Researcher: The target is a bacterial DUF503 domain-containing protein.

Target sequence: MFFTVVEFELGIPGSKTLKDKRKVVLSVITRLKSRYNIAIAEERKDERAERARFYFVTLNSSERELDSTLSKIEDYLSNLPNAVLLSYQRESMLIEEF

Starting nanobody, numbered sequentially along the chain: QVQLVESGGGSVQAGGSLRLSCAASGSTSNILLMGWFRQAPGKEREGVAALITKVGVTYYANSVKGRFTVSLDNAKNTVYLQMNSLKPEDTALYYCAAKLRSRDGRFYTMSDAYWGQGTQVTVSA

This is the structural model for those sequences.
């Protein structure tokens, strides 16, 4: 059993208010949750309207399935029409007792 | 370096409740995950609950889901395990663990995490 945490950051060109940022953030979270079995949240302490940082967590039984899922998510984020993927970092932990 | 100190263990009757605490000290800003593990006599260590500190996302073992709640007090760098509806099967030495953030995180086990000393929980019938 693999327990994986991914941290990613989006730049949001043209976003000037937290309300502008919220619309992009909710769209991304909703789309990812509809397509993938992940738990995802935005880091709320960052008050910059043009940047958003996210964490998501997933469990997988195989490394190959995990790599495929994480690559598909990265591709989706890299092709967003109204945001720029600034970073995408992952840490996988093998937890045999879960 | 991170140090973890558990507290709140004890003896209770079945159906009772306990609240475990794990205080983290040292270089705590880079902690990504905090979790609770347990080991009963003659059994292997097993994961109980985990929390992603930056966003508060939680995960539970099936055997404790709905009965245990993990939470974090960021101001105190302290994670809690609220254990309700305790059963004799929950009797174990409970450990807190912390995994630091790493950019090269392909395969890690909890063996490279920081561990507390453990606190005993005993549930009598």
């Amino acid at each position: 059993m693999f327990f994986t945490v991914v941290e990613f950051e989006l730049g949001i060109p043209g976003s000037k208010t937290l309300k502008d940022k919220r619309k992009v953030v909710l769209s991304v979270i909703t789309r990812l949750k509809s397509r993938y079995n992940i738990a995802i949240a935005e880091e709320r302490k960052d008050e910059r309207a043009e940047r958003a940082r996210f964490y998501f967590v997933t469990l997988n039984s195989s490394e190959r399935e995990l790599d495929s899922t994480l690559s598909k998510i990265e591709d989706y984020l890299s092709n967003l029409p109204n945001a720029v993927l600034l970073s995408y970092q992952r840490e996988s932990m093998l937890i045999e007792e879960f | 370096q991170v140090q973890l100190v558990e507290s709140g263990g004890g003896s209770v009757q079945a159906g009772g409740s306990l609240r475990l605490s794990c205080a983290a000290s040292g270089s705590t800003s880079n902690i990504l995950l905090m979790g609770w593990f347990r080991q009963a006599p003659g059994k292997e260590r097993e994961g109980v609950a985990a929390l992603i500190t930056k966003v508060g996302v939680t995960y539970y073992a099936n055997s404790v889901k709905g009965r245990f709640t993990v939470s974090l007090d960021n101001a105190k760098n302290t994670v809690y395990l609220q254990m309700n509806s305790l059963k004799p099967e929950d009797t174990a030495l409970y450990y807190c663990a912390a995994k630091l953030r790493s950019r090269d995180g392909r395969f890690y086990t909890m063996s490279d995490a920081y561990w507390g000393q453990g606190t005993q929980v005993t549930v009598s019938a």

Modeller: Every structure here, and every gain, loss or lack of change in binding, is computed rather than measured.

Researcher: With the starting nanobody as the reference, what do R101S and Y108F in CDR3 do?

Modeller: They are predicted to leave binding about the same. The short serine loses the salt bridge to target E7. F108 only grazes target R90, whereas Y108 made a backbone hydrogen bond with target L94. The nanobody shifts and its V55 meets target E43, which may partly compensate. Neither mutation is kept.

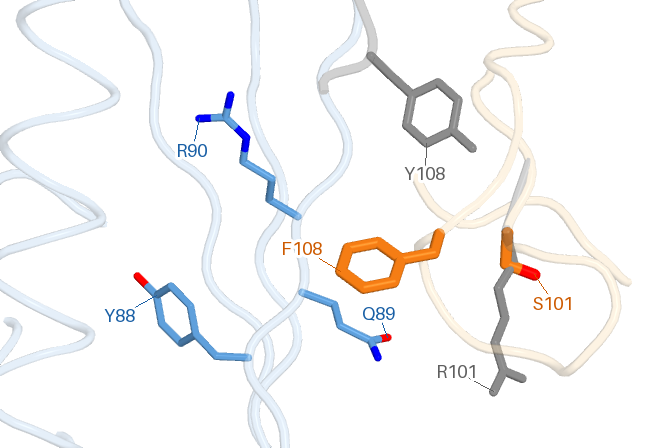
R101S and Y108F near target Y88, Q89 and R90, with the old binder laid onto the new pose, old side chains gray, new ones orange and target residues blue. Throughout, dashed lines are the polar contacts of just the one model drawn; the description keeps to bonds found in a majority of the models.

Researcher: What about G105S, also in CDR3?

Modeller: Predicted binding is essentially unchanged. The glycine brushed target R90, E91 and S92, and the serine only brushes Q89. In the shifted pose, binder K54 gains a salt bridge to target E43, but binder E44 approaches the like charge of target E96 and binder F107 leaves target F2. These changes may cancel out. The reference stays.

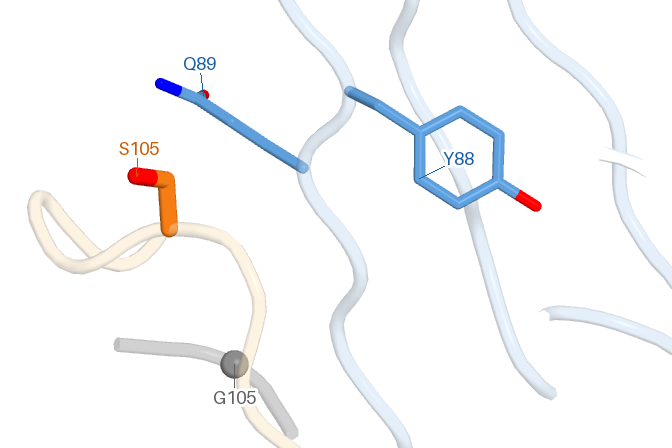
G105S near target Y88 and Q89, with the old binder laid onto the new pose.

Researcher: And S102T with F107W, in the same loop?

Modeller: The pair is predicted to improve binding greatly. T102 keeps the backbone hydrogen bond to target E91 and adds further hydrogen bonding to it. F107 lay against target F2 and E63, while the larger tryptophan also reaches L66, S92 and M93, plausibly filling more of the space between helix and strand. The pose adjusts, bringing framework F37 against target E97 and framework R45 into a salt bridge with it. The credit can't be divided between the mutations, and both enter the new reference.

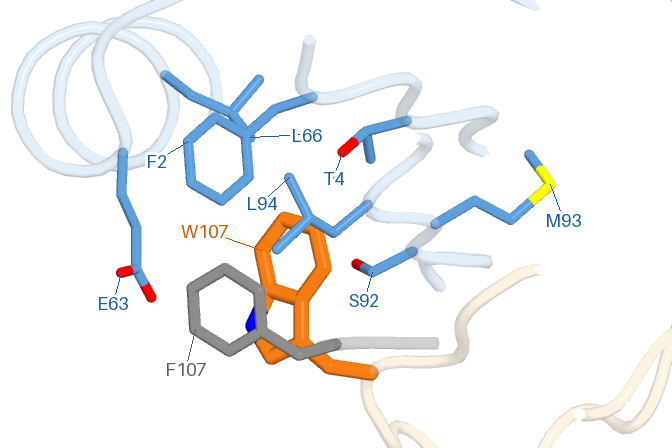
F107W among target F2, E63, L66, S92 and M93.

Researcher: Next come V55H in CDR2, and T102Y and W107Y in CDR3.

Modeller: Together they are predicted to impair binding severely. No reliable pose emerges, so I can only reason from the reference. There, V55 rests on target A39, I40, Y55 and V57, a largely nonpolar patch that may suit histidine poorly. Tyrosines might also disturb T102's bonds to target E91 and W107's broad packing. All three are dropped.

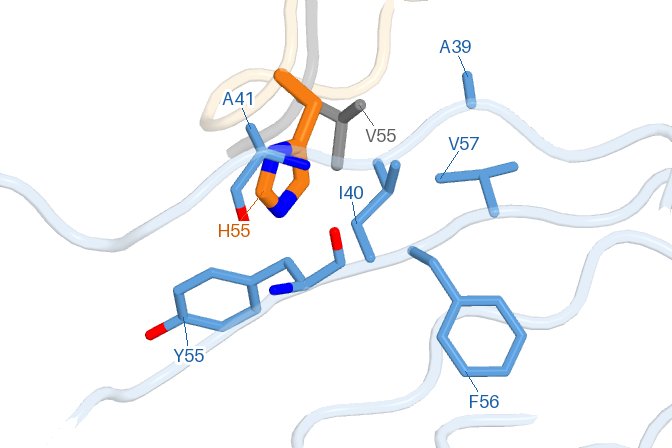
V55H laid onto the earlier pose, near target A39, I40, Y55 and V57.

Researcher: How does L32F in CDR1 fare alongside A50V and I52R in CDR2?

Modeller: The prediction is that they impair binding greatly, and the placement is again uncertain. In the reference, L32 contacts target V5 and E91, A50 contacts target F98, and I52 sits on target V5 and V57. Arginine would put a charge against those valines, a likely penalty, though the bulk added at 32 and 50 could matter too. The reference stands.

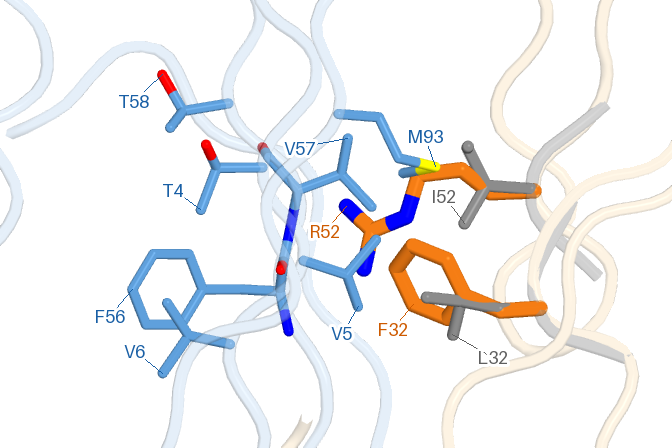
I52R and L32F laid onto the earlier pose, near target V5, V57 and M93.

Researcher: What happens with K54F in CDR2, plus R103K and Y108W in CDR3?

Modeller: This set is predicted to impair binding sharply. F54 leans on target Y55 as the lysine did. K103 holds no lasting contact, where arginine had a salt bridge to target E7 and a backbone hydrogen bond to E91. W108 lies against target V5, E7 and E91 in a shifted pose, giving up Y108's backbone bonds with target S92 and L94. Losing that strand-like pairing may outweigh the new packing. None is retained.

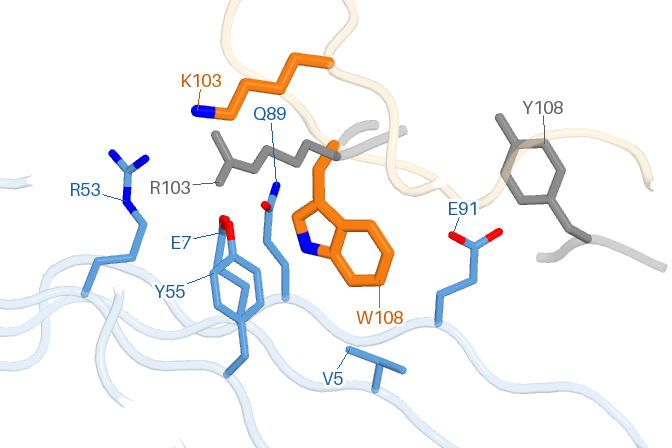
Y108W and R103K near target V5, E7, R53 and E91, with the old binder laid onto the new pose.

Researcher: And the CDR3 pair R106G and Y108F?

Modeller: They are predicted to impair binding heavily. Position 106 makes only glancing contact before and after. F108 rests against target S92, but the backbone bonds to S92 and L94 disappear, and binder F37 leaves target E97 as the pose moves. Phenylalanine has the same backbone as tyrosine, so the effect is presumably indirect. Y108F was tolerated in the first step, but with a different partner mutation and reference. We keep neither.

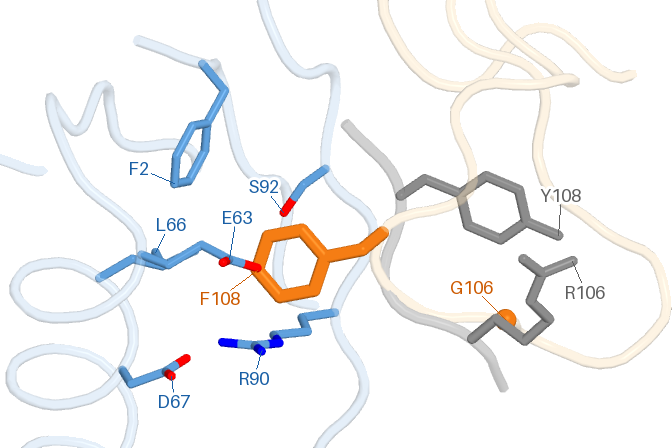
Y108F and R106G near target F2, E63, R90 and S92, with the old binder laid onto the new pose.

Researcher: What about I52F in CDR2, with R103G and R106Y in CDR3?

Modeller: The combination is predicted to improve binding. F52 keeps isoleucine's contacts with target V5 and V57 and extends to F3, a good chemical match for this hydrophobic face. G103 retains the backbone bond to target E91. It loses the salt bridge to E7, but also removes a positive charge near target R53. Y106, like the arginine, just skims target S92. No mutation is isolated, and all three join the reference.

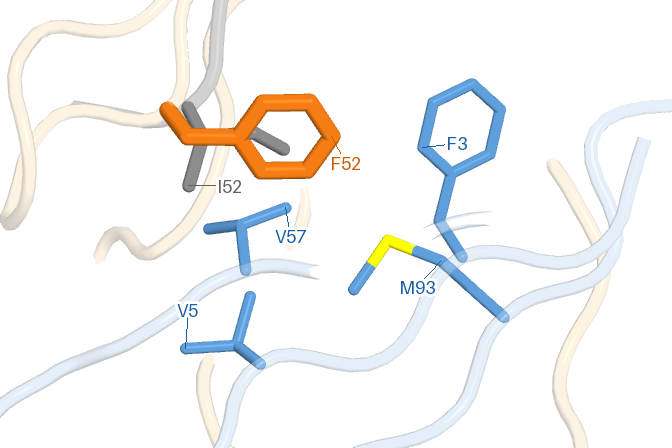
I52F against target F3, V5, V57 and M93.

Researcher: Now take Y59G in CDR2, with G105E and M110Y in CDR3.

Modeller: They are predicted to impair binding drastically, leaving no trustworthy pose. Glycine removes the ring that covered target F3, L59 and F98. Tyrosine replaces a flexible methionine fitted against target I95 and E97, and glutamate adds charge where G105 grazed target R90. The missing ring is a plausible cause, though the others may contribute. The reference holds.

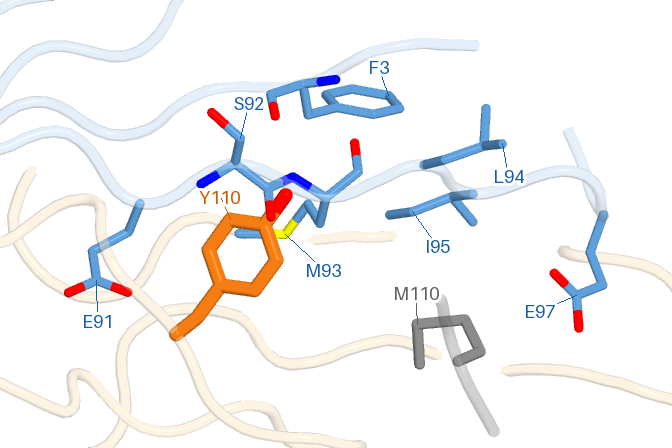
M110Y laid onto the earlier pose, near target M93, I95 and E97.

Researcher: What do F52W in CDR2 and R101A in CDR3 do?

Modeller: A large loss is predicted: the pair should impair binding. W52 touches the same target F3, V5 and V57, so its extra size gains no new partner. Alanine gives up R101's salt bridge to target E7 and most of its contact with E91. That bridge seemed dispensable in the first step, but might matter more now that R103 is gone. Both are discarded.

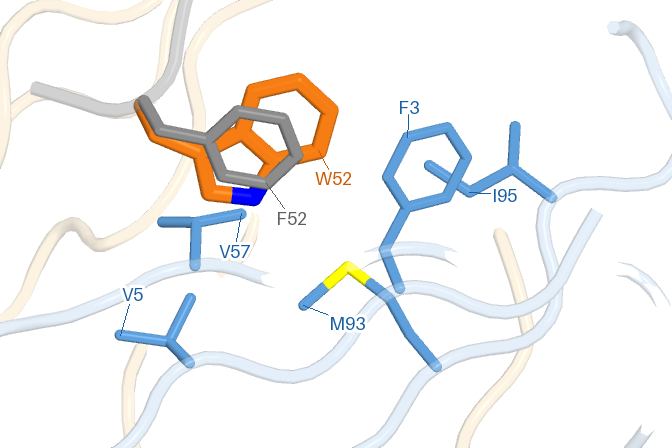
F52W near target F3, V5 and V57.

Researcher: And M110R alone, in CDR3?

Modeller: It is predicted to impair binding. Methionine nestled against target I95 and E97, whereas arginine hardly reaches F98 and forms no salt bridge with E97. The pose shifts, and although binder G105 and Y106 gain hydrogen bonds, F37 loses target I95 and E97 and R45 loses its salt bridge. Methionine's nonpolar packing probably helps seat the neighbouring framework, and it stays.

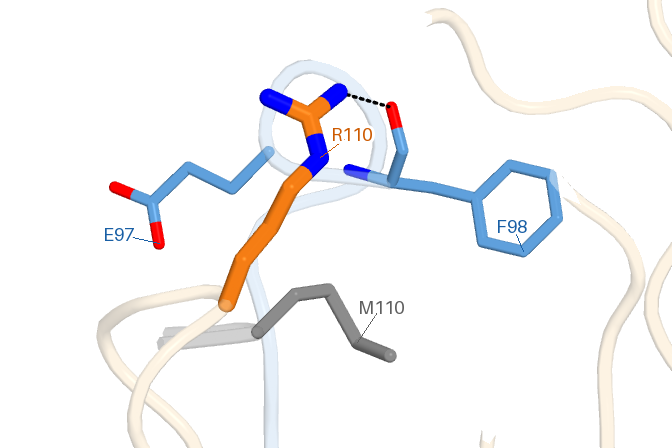
M110R near target E97 and F98, with the old binder laid onto the new pose.

Researcher: How about Y59W alone, in CDR2?

Modeller: This mutation is predicted to impair binding substantially. Tryptophan still meets target F3 and F98 but misses L59. Elsewhere, binder L32 loses target V5, F37 loses target I95, and R45's bridge to target E97 breaks. The larger ring seems to fit poorly enough to unsettle other contacts, so tyrosine remains.

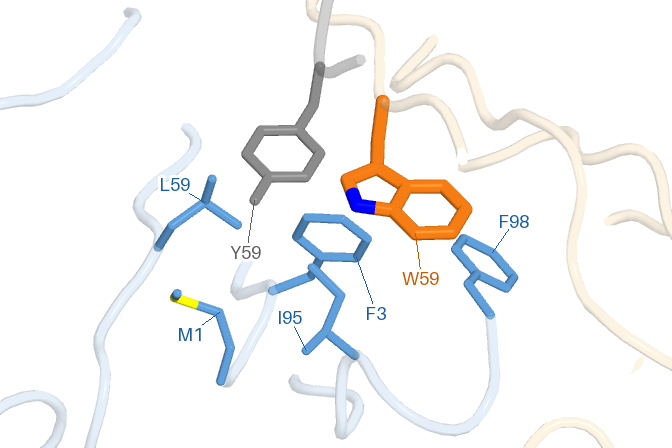
Y59W near target F3, L59 and F98.

Researcher: What if F52W comes with Y108E in CDR3?

Modeller: That pairing is predicted to impair binding severely, with no dependable pose. F52 covered target F3, V5 and V57, and Y108 paired with the backbone of target S92 and L94. Glutamate could be unwelcome near the target's acidic residues. Both variants carrying W52 fare badly, which casts suspicion on it without isolating it. The reference is unchanged.

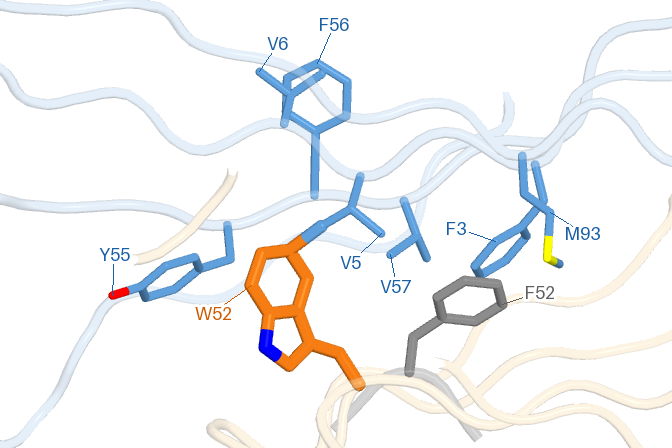
F52W near target F3, V5, Y55 and V57.

Researcher: And A50P with F52Y, both in CDR2?

Modeller: They are predicted to impair binding by a wide margin. P50 adds target F3 to alanine's contact with F98, while Y52 trades target F3 for Y55 and keeps V5 and V57. Binder V55 loses target A39, I40 and F56. Proline may distort the backbone, or the new hydroxyl may push the ring out of its nonpolar site. Neither goes forward.

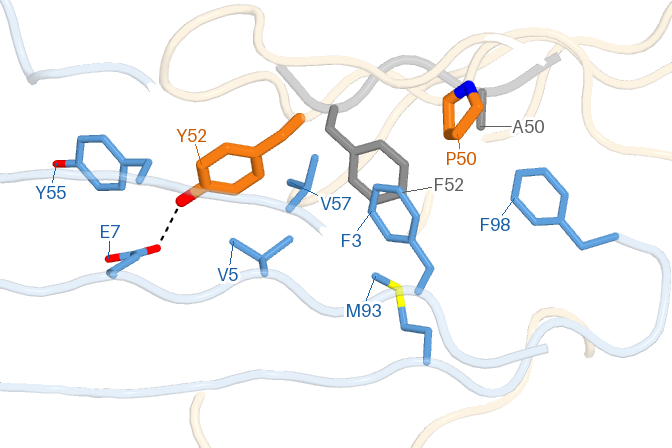
F52Y and A50P near target F3, V5, Y55, V57 and F98.

Researcher: What about L32G in CDR1 with K99A in CDR3?

Modeller: Trimming both is predicted to impair binding strongly, and the complex has no clear arrangement. L32 lay on target V5 and E91, and K99 on target M93. Removing those long side chains probably leaves gaps over the target's strands, though their separate roles are unresolved. The reference keeps both residues.

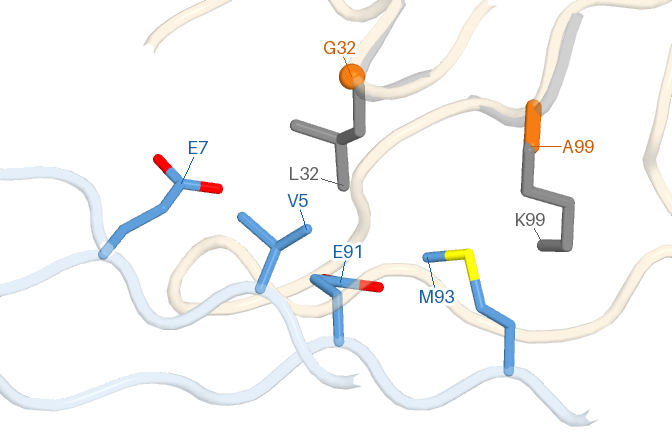
L32G and K99A laid onto the earlier pose, near target V5, E91 and M93.

Researcher: And Y106G alone, in CDR3?

Modeller: It is predicted to improve binding. Tyrosine and glycine both merely brush target S92. Binder R45 gains packing against target E97, while binder L32 loses target V5. These contacts don't explain the gain, although glycine might let the loop turn more easily. The mutation is kept, and its improvement here hints that G106 alone was not the trouble in the R106G and Y108F step.

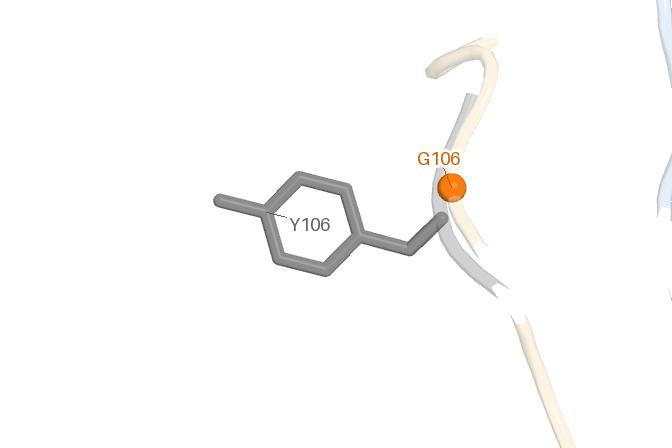
Y106G, with no target residue close enough to be drawn.

Researcher: Which design is best overall?

Modeller: This latest reference, which differs from the start by I52F, S102T, R103G, R106G and F107W. It is predicted to bind far better than the start, with a confidently modelled interface.

Final sequence: QVQLVESGGGSVQAGGSLRLSCAASGSTSNILLMGWFRQAPGKEREGVAALFTKVGVTYYANSVKGRFTVSLDNAKNTVYLQMNSLKPEDTALYYCAAKLRTGDGGWYTMSDAYWGQGTQVTVSA

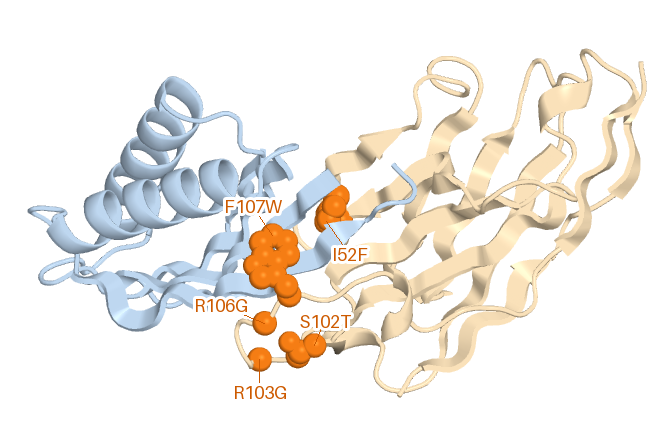
The whole final complex, with the target pale blue, the binder pale orange and side chains that differ from the start as orange spheres.

Researcher: What does this target want from a binder?

Modeller: The predictions favor well-fitted hydrophobic cover of its strands. On the binder, that means phenylalanine at 52 over target F3, V5 and V57, valine at 55 near target A39 and I40, and tyrosine at 59 against target F3, L59 and F98.

In CDR3, they favor tryptophan at 107 reaching target F2, E63, L66 and M93, threonine at 102 bonding to target E91, and Y108 pairing with the backbone of target S92 and L94. Binder R101 supplies a salt bridge to target E7, while glycine suffices at 103 and is preferred to tyrosine at 106. Near the target's C-terminus, binder M110 and F37 cover I95 and E97, and binder R45 meets E97's charge.

The predictions disfavor tryptophan at 59 and arginine at 110. With less certainty, since these mutations came in groups, they also argue against a charged or larger residue at 52, stripping the side chains at 32, 59 or 99, and changes that disrupt the backbone pairing at 108.